The binder covers a patch of D,D-heptose 1,7-bisphosphate phosphatase from the Pseudomonas syringae group, where a hydrophobic strand lies between helices carrying charged and polar side chains. The binder is a nanobody, and both chains are numbered sequentially as shown, without an antibody numbering scheme. All structures and outcomes here are model predictions, not experimental measurements.

Target: MARHYSADLKGLWFVGDSKGDLQAALAVDAQPVLVLTGKGRKTMNGEVPTGTLIFDDLAAVAAELIHTSASLNN

Starting nanobody: QVQLVESGGGLVQAGDSLRVSCAGSGFTFSNSALGWFRQAPGKEREFVASISAFGRPVYADSVRGRFTISRDNAESMMYLQMNSLKPEDTAVYYCAASDRLTGPGRSPELYDYWGQGTQVTVSS

Predicted complex (target, then binder):
Amino acid sequence: MARHYSADLKGLWFVGDSKGDLQAALAVDAQPVLVLTGKGRKTMNGEVPTGTLIFDDLAAVAAELIHTSASLNN
Amino acid sequence: QVQLVESGGGLVQAGDSLRVSCAGSGFTFSNSALGWFRQAPGKEREFVASISAFGRPVYADSVRGRFTISRDNAESMMYLQMNSLKPEDTAVYYCAASDRLTGPGRSPELYDYWGQGTQVTVSS
């Protein structure tokens, strides 16, 4: 009997570059995050789910998360 | 309708400080990446600073350590504190906002809305 460890993905950032990635994020109740590398600029110019966060690239996403974590460390 | 209005420009001497401001309306200010760009006569518009929706700043190398970008989401204001001004900082300063971008952006094409600009002149 397999056990699946389900993490609550609410509030977790699910990062991708395509509409499919953003839809997958919504399907697991995670925060959709779009990067503009890969397919991301094409995806941004189409329909994007309301509330999607948009960044230049994965490095920018990581920098943002580090910045937010550093602000909370006080 | 979206509006961005810069203020606070002026004539100062080299070494002085100046704070320019940008008032935004007609969009969800707190969700947008914001930026400052500048354009000197005969030159292309260049990136100065940008601040993410969450408050993380990035700067052009030429201003790092001298300029500080900040935002006040409650008042829908963005600021650029400019210290140790040099004649090379003389330009029209434009604020910009993106309807789409959350993180800071260095490229002008990522910004959907632009202010009219405010002149900063630094004499030697």

At the start, CDR2 of the binder faces the helix bearing target E64 and H67. CDR3 lies along the target strand L53, I54 and F55 and reaches target M44. Each mutant is compared with its parent, the best design up to that point.

## Mutant 1

Put simply, A53->I is predicted to make this binder stick to the target more tightly. Neither side chain makes steady target contact from this CDR2 position, but other residues shift. Binder F54 gains a backbone hydrogen bond to target H67, while binder R56 and S107 gain hydrogen bonds to the target's A60 backbone and R41, respectively. Some packing on target L53 and F55 is lost. The effect may be indirect, through loop shape. This mutant becomes the parent.

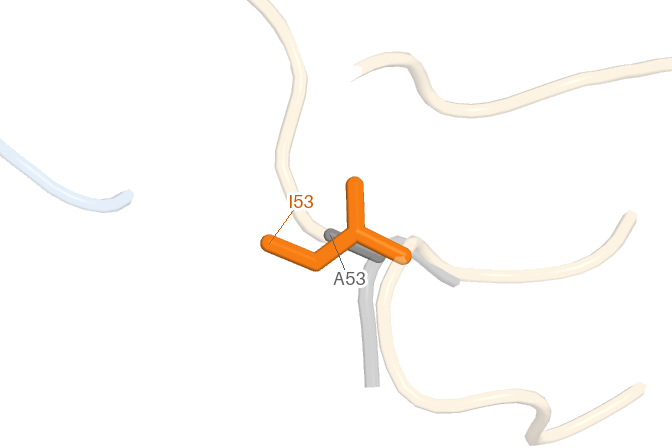
A53->I, with the old side chain gray and the new one orange; target residues, blue in these close-ups, are too distant to appear here. These views use one predicted model apiece and draw its polar contacts as dashes; only those that persist from model to model count as bonds in the text.

## Mutant 2

Predicted binding, given F54->Y, P104->I and S107->Y, drops sharply. In the parent, binder F54 rests on target E64, P104 grazes target D56 and E64, and S107 hydrogen-bonds to target R41. The mutant cannot be placed reliably on the target. Losing a rigid proline or adding bulk could disturb CDR3, but no single substitution can be blamed. The parent stays.

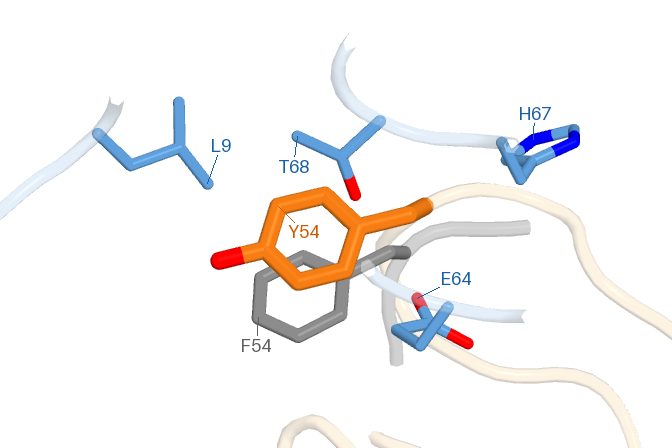
F54->Y beside target L9, E64, H67 and T68.

## Mutant 3

Here D99->P, T102->S and S107->N, all in CDR3, raise predicted binding. Binder S102 keeps the threonine's packing on target L53, I54 and F55 and its hydrogen bonds to the I54 backbone, so the methyl group seems dispensable. Position 99 has no steady contact before or after, though proline may stiffen the loop. Binder N107 only brushes target R41, and binder E109 loses its salt bridge there. Binder F54 trades its bond to target H67 for packing on W13 and L53. Credit cannot be divided, and all three substitutions carry forward.

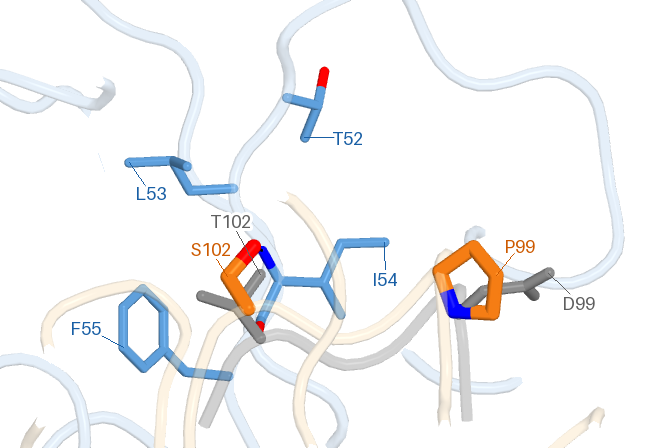
T102->S and D99->P with target T52, L53, I54 and F55.

## Mutant 4

According to the prediction, R100->D makes the binder worse at holding the target. The CDR3 arginine lightly touches target M44, N45 and I54, whereas aspartate only skims I54. Binder L110 also loses its packing on target L36. The shorter reach or reversed charge may unsettle the loop. R100 is kept.

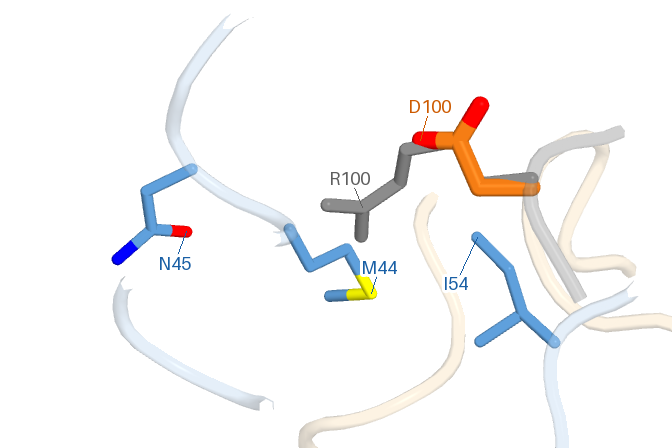
R100->D near target M44, N45 and I54.

## Mutant 5

From what the model says, combining F54->K, G105->K and N107->D likely diminishes binding greatly. Binder K105 gains a salt bridge to target D56, while D107 has no steady contact. K54 forms backbone hydrogen bonds with target E64 and H67 but gives up the ring's packing on W13 and L53. Elsewhere, the backbone bond from binder G103 to target I54 disappears, as do the binder's R56 bond to target A60 and L110 packing on target L36. The new charge pair apparently cannot offset these losses, and the parent stays.

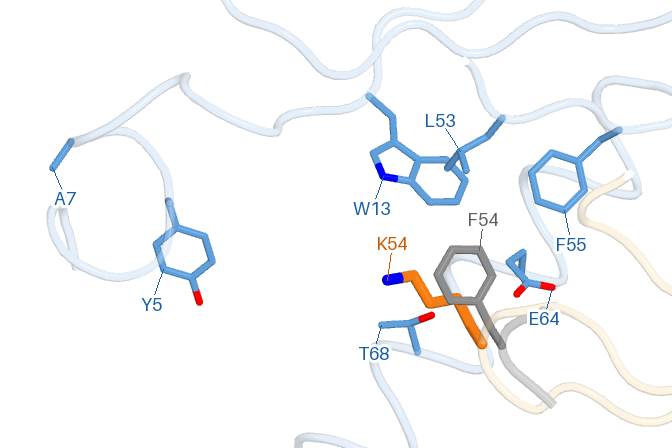
F54->K among target W13, L53, F55 and E64.

## Mutant 6

Entry for the variant with L101->G and L110->I. Predicted verdict: a severely impaired binder. In the parent, these CDR3 leucines lie against target I54 and L36, respectively. G101 hardly meets I54, and I110 leaves L36, merely brushing target D56. Binder R100 gains a hydrogen bond to the target M44 backbone, but the lost hydrophobic packing probably matters more. Both leucines are kept.

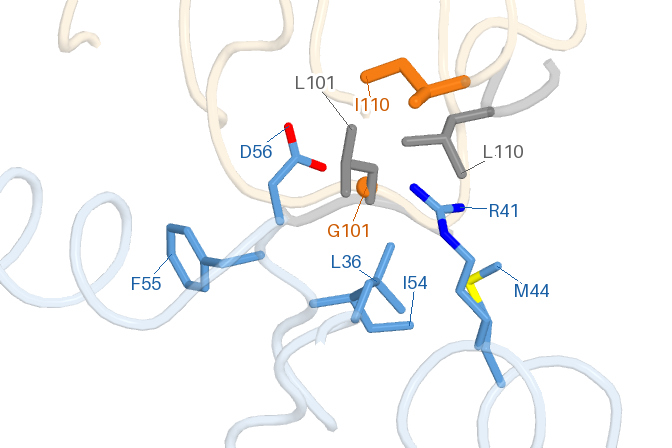
L110->I and L101->G with target L36, R41, I54 and D56.

## Mutant 7

Put simply, G103->L is predicted to make this binder stick far less tightly. The glycine forms a backbone-to-backbone hydrogen bond with target I54, and with leucine no dependable binding arrangement emerges. This stretch of CDR3 may have no room for a large side chain, or may need backbone angles that favor glycine. G103 is kept.

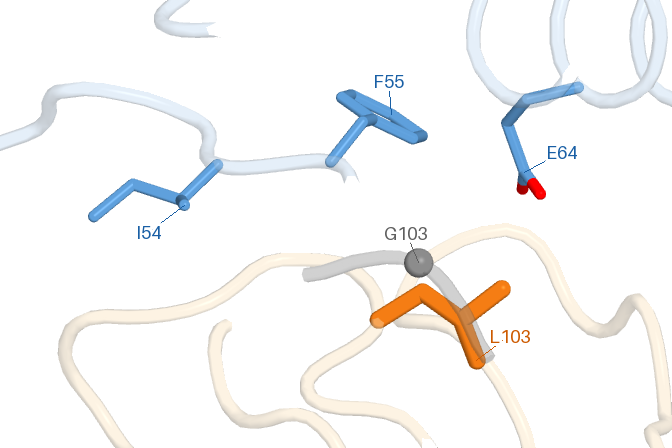
G103->L beside target I54, F55 and E64.

## Mutant 8

Computed binding, given G55->P and L110->F, falls steeply. Binder F110 extends the leucine's packing from target L36 to R41 and D56, and binder F54 and R106 also gain contacts. In CDR2, P55 grazes target E64 where glycine grazed H67. Meanwhile, binder S52 loses its hydrogen bond to E64, and S102 comes off target F55. Proline may distort the CDR2 turn, or the larger ring may shift CDR3. Neither substitution is kept.

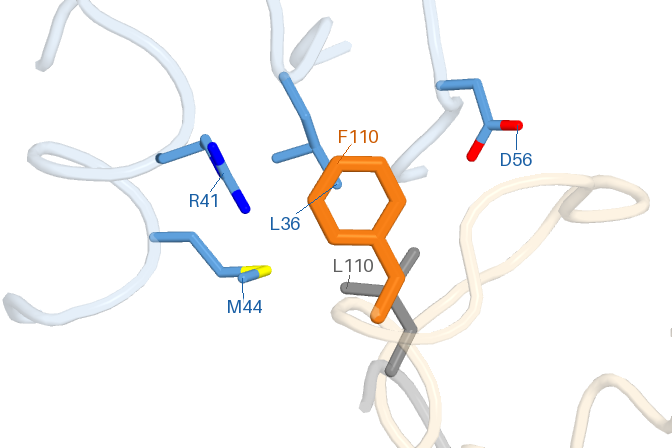
L110->F against target L36, R41, M44 and D56.

## Mutant 9

Here F54->Y and G105->S raise predicted binding. Binder S105 hydrogen-bonds to target D56, which glycine scarcely touched, and a small hydroxyl donor suits that carboxylate. Y54 still rests on target E64 but loses the packing on W13 and L53. The new bond is a plausible source of the gain, though it is not tested alone. Tyrosine is evidently acceptable here, suggesting that the CDR3 changes caused the drop in mutant 2. Both substitutions join the parent.

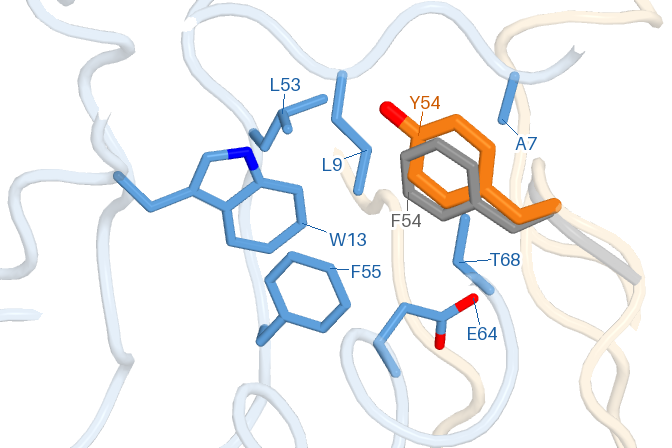
F54->Y with target W13, L53, F55 and E64.

## Mutant 10

According to the prediction, S52->P with S102->A makes the binder much worse at holding the target. In the parent, binder S52 hydrogen-bonds to target E64 and S102 to the target I54 backbone. The mutant has no trustworthy position on the target. Each loop loses a hydroxyl, and proline also constrains CDR2, so either change could be responsible. Both serines stay.

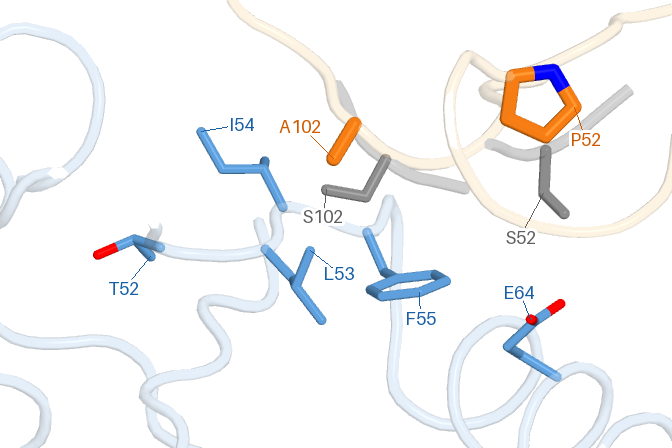
S102->A and S52->P with target L53, I54, F55 and E64.

## Mutant 11

From what the model says, L101->Y likely weakens binding greatly. The leucine packs only on target I54. Tyrosine also reaches target L36, F55 and D56, hydrogen-bonding to both the side chain and backbone of D56, while binder S105 loses its own bond to D56. Tyrosine may displace the serine, but the contacts do not fully explain so large a drop. L101 is kept.

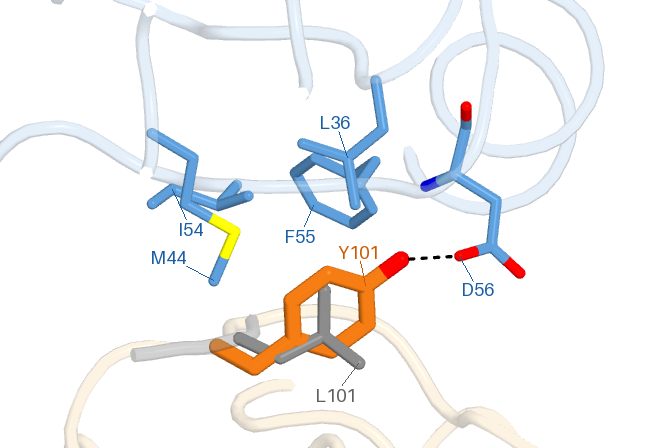
L101->Y among target L36, I54, F55 and D56.

## Mutant 12

Entry for the R56->S variant. Predicted verdict: an impaired binder. This CDR2 arginine lies along target A63, E64 and H67, forms a salt bridge with E64 and hydrogen-bonds to the A60 backbone. Serine retains only the packing on H67. The helix appears to favor a long, positively charged partner, and R56 stays.

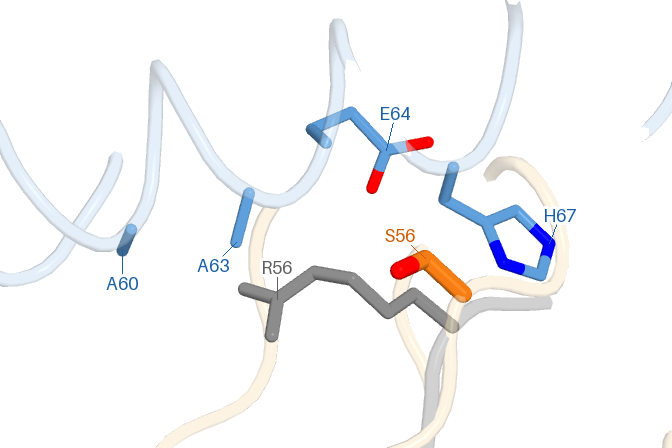
R56->S beside target A60, A63, E64 and H67.

## Mutant 13

Put simply, L101->Y, S102->I and G103->F together are predicted to make the binder stick far less tightly. These residues normally hold CDR3 against target I54 and its neighbors, and the mutant finds no convincing placement. Added bulk probably obstructs the backbone pairing, consistent with mutants 7 and 11. The contribution of I102 is unknown. The parent is unchanged.

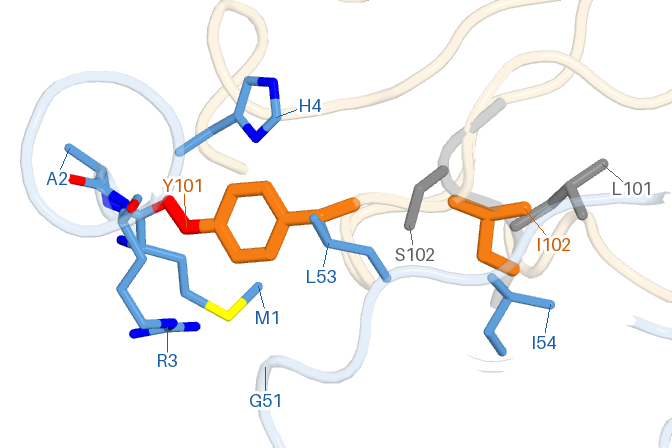
S102->I and L101->Y with target residues including G51, L53 and I54.

## Mutant 14

Expected binding, given Y54->N, R56->N and L110->P, drops sharply. Both asparagines hydrogen-bond to target E64, and N56 also bonds to the target A63 backbone. However, the arginine's salt bridge and its bond to target A60 are gone. Binder P110 makes no steady contact where leucine covered target L36 and R41. Neutral hydrogen bonds seem a poor exchange for that charge and packing. The parent stays.

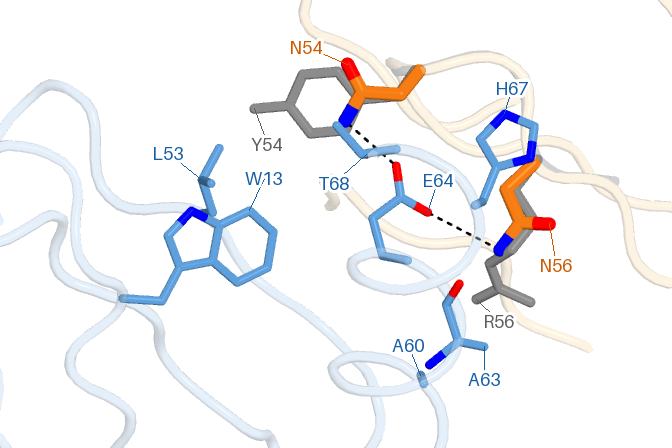
R56->N and Y54->N with target A60, A63, E64 and H67.

## Mutant 15

Here I53->L, Y54->S and R106->K lower predicted binding. Binder positions 53 and 106 remain in glancing contact with target L53 and D56, respectively. S54 replaces the ring's packing on target E64 with a hydrogen bond and adds a backbone bond to target H67. The missing ring is a possible cause, though it is not isolated. None is kept.

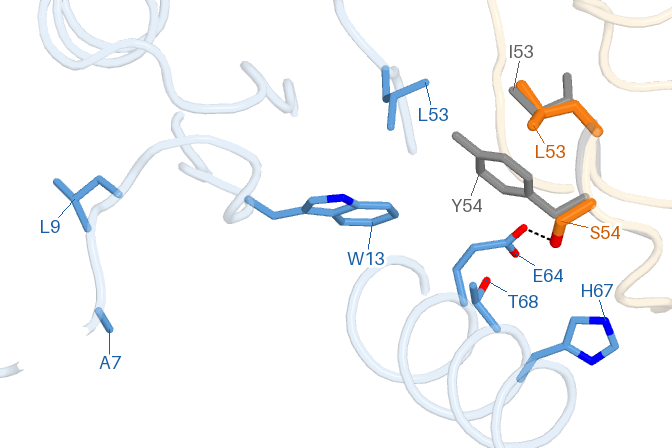
Y54->S and I53->L near target W13, L53, E64 and H67.

## Mutant 16

According to the prediction, Y54->R with R106->W makes the binder worse at holding the target. Binder R54 packs on target W13 and E64 and gains a backbone hydrogen bond to H67, but forms no salt bridge. W106, like the arginine before it, only skims target D56. These contacts offer no clear explanation for the decline. The parent is retained.

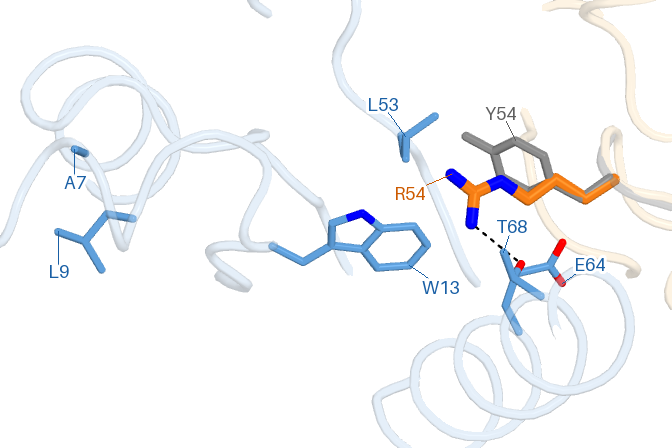
Y54->R with target W13, L53, E64 and T68.

## Mutant 17

From what the model says, combining S52->I, R100->S and S105->D likely diminishes binding severely. In the parent, binder S52 hydrogen-bonds to target E64 and S105 to target D56, while R100 rests on target M44 and bonds to N45. The mutant cannot be positioned with confidence. Isoleucine has no hydroxyl, serine lacks arginine's reach, and aspartate could repel D56, so each may contribute. The parent stays.

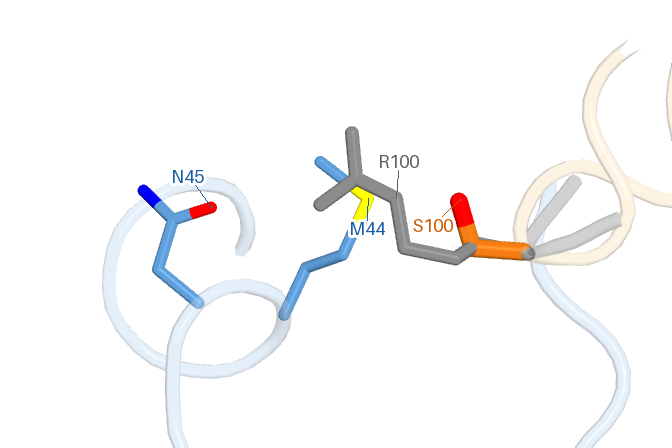
R100->S near target M44 and N45, with the mutant laid onto the parent's pose.

## Mutant 18

Entry for the G55->H variant. Predicted verdict: a roughly equivalent binder. Histidine, like glycine, only brushes target H67, suggesting that this CDR2 position has room for a side chain but gains little from this one. G55 is kept.

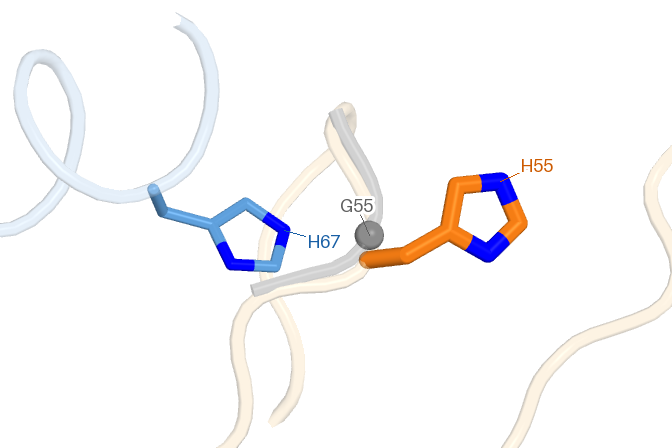
G55->H beside target H67.

## The best design

Mutant 9 is best overall, carrying A53->I, F54->Y, D99->P, T102->S, G105->S and S107->N. Its predicted binding is far better than that of the starting nanobody, and its interface is modelled with confidence.

Final sequence: QVQLVESGGGLVQAGDSLRVSCAGSGFTFSNSALGWFRQAPGKEREFVASISIYGRPVYADSVRGRFTISRDNAESMMYLQMNSLKPEDTAVYYCAASPRLSGPSRNPELYDYWGQGTQVTVSS

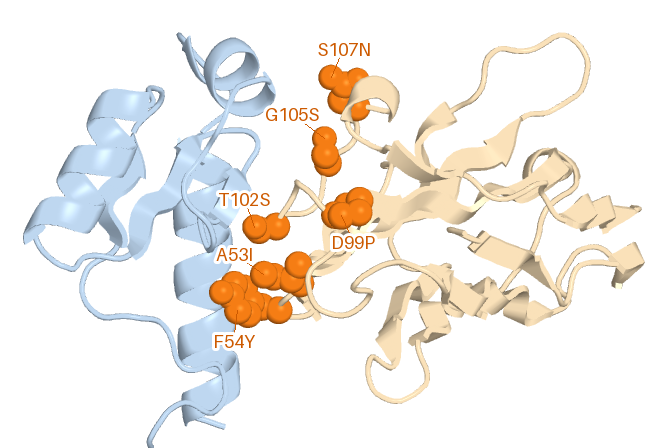
The final complex, with the target pale blue, the binder pale orange and side chains that differ from the start as orange spheres.

## What this target wants

The predictions favor a compact CDR3 segment paired with the backbone of target I54. In the binder, that means leucine at 101, a small hydroxyl side chain at 102 and glycine at 103. Around this segment, they favor a long arginine at 100 reaching target M44 and N45, serine at 105 for target D56, and leucine at 110 over target L36 and R41. Binder E109 also forms a salt bridge with R41 in the best design.

In CDR2, the predictions favor surrounding target E64 with a hydroxyl at binder position 52, an aromatic ring at 54 and arginine at 56. Isoleucine at 53 helps despite little direct contact. The evidence for positions 52, 54, 102, 105 and 110 comes only from combined substitutions and is less certain.

The predictions disfavor extra bulk at binder positions 101 and 103, aspartate at 100 and shortening R56. Prolines at 52, 55 and 110 appear only in much poorer combinations, although the best design has one at 99. Added contacts do not by themselves improve predicted binding, particularly when existing bonds to target I54, D56 or E64 are lost.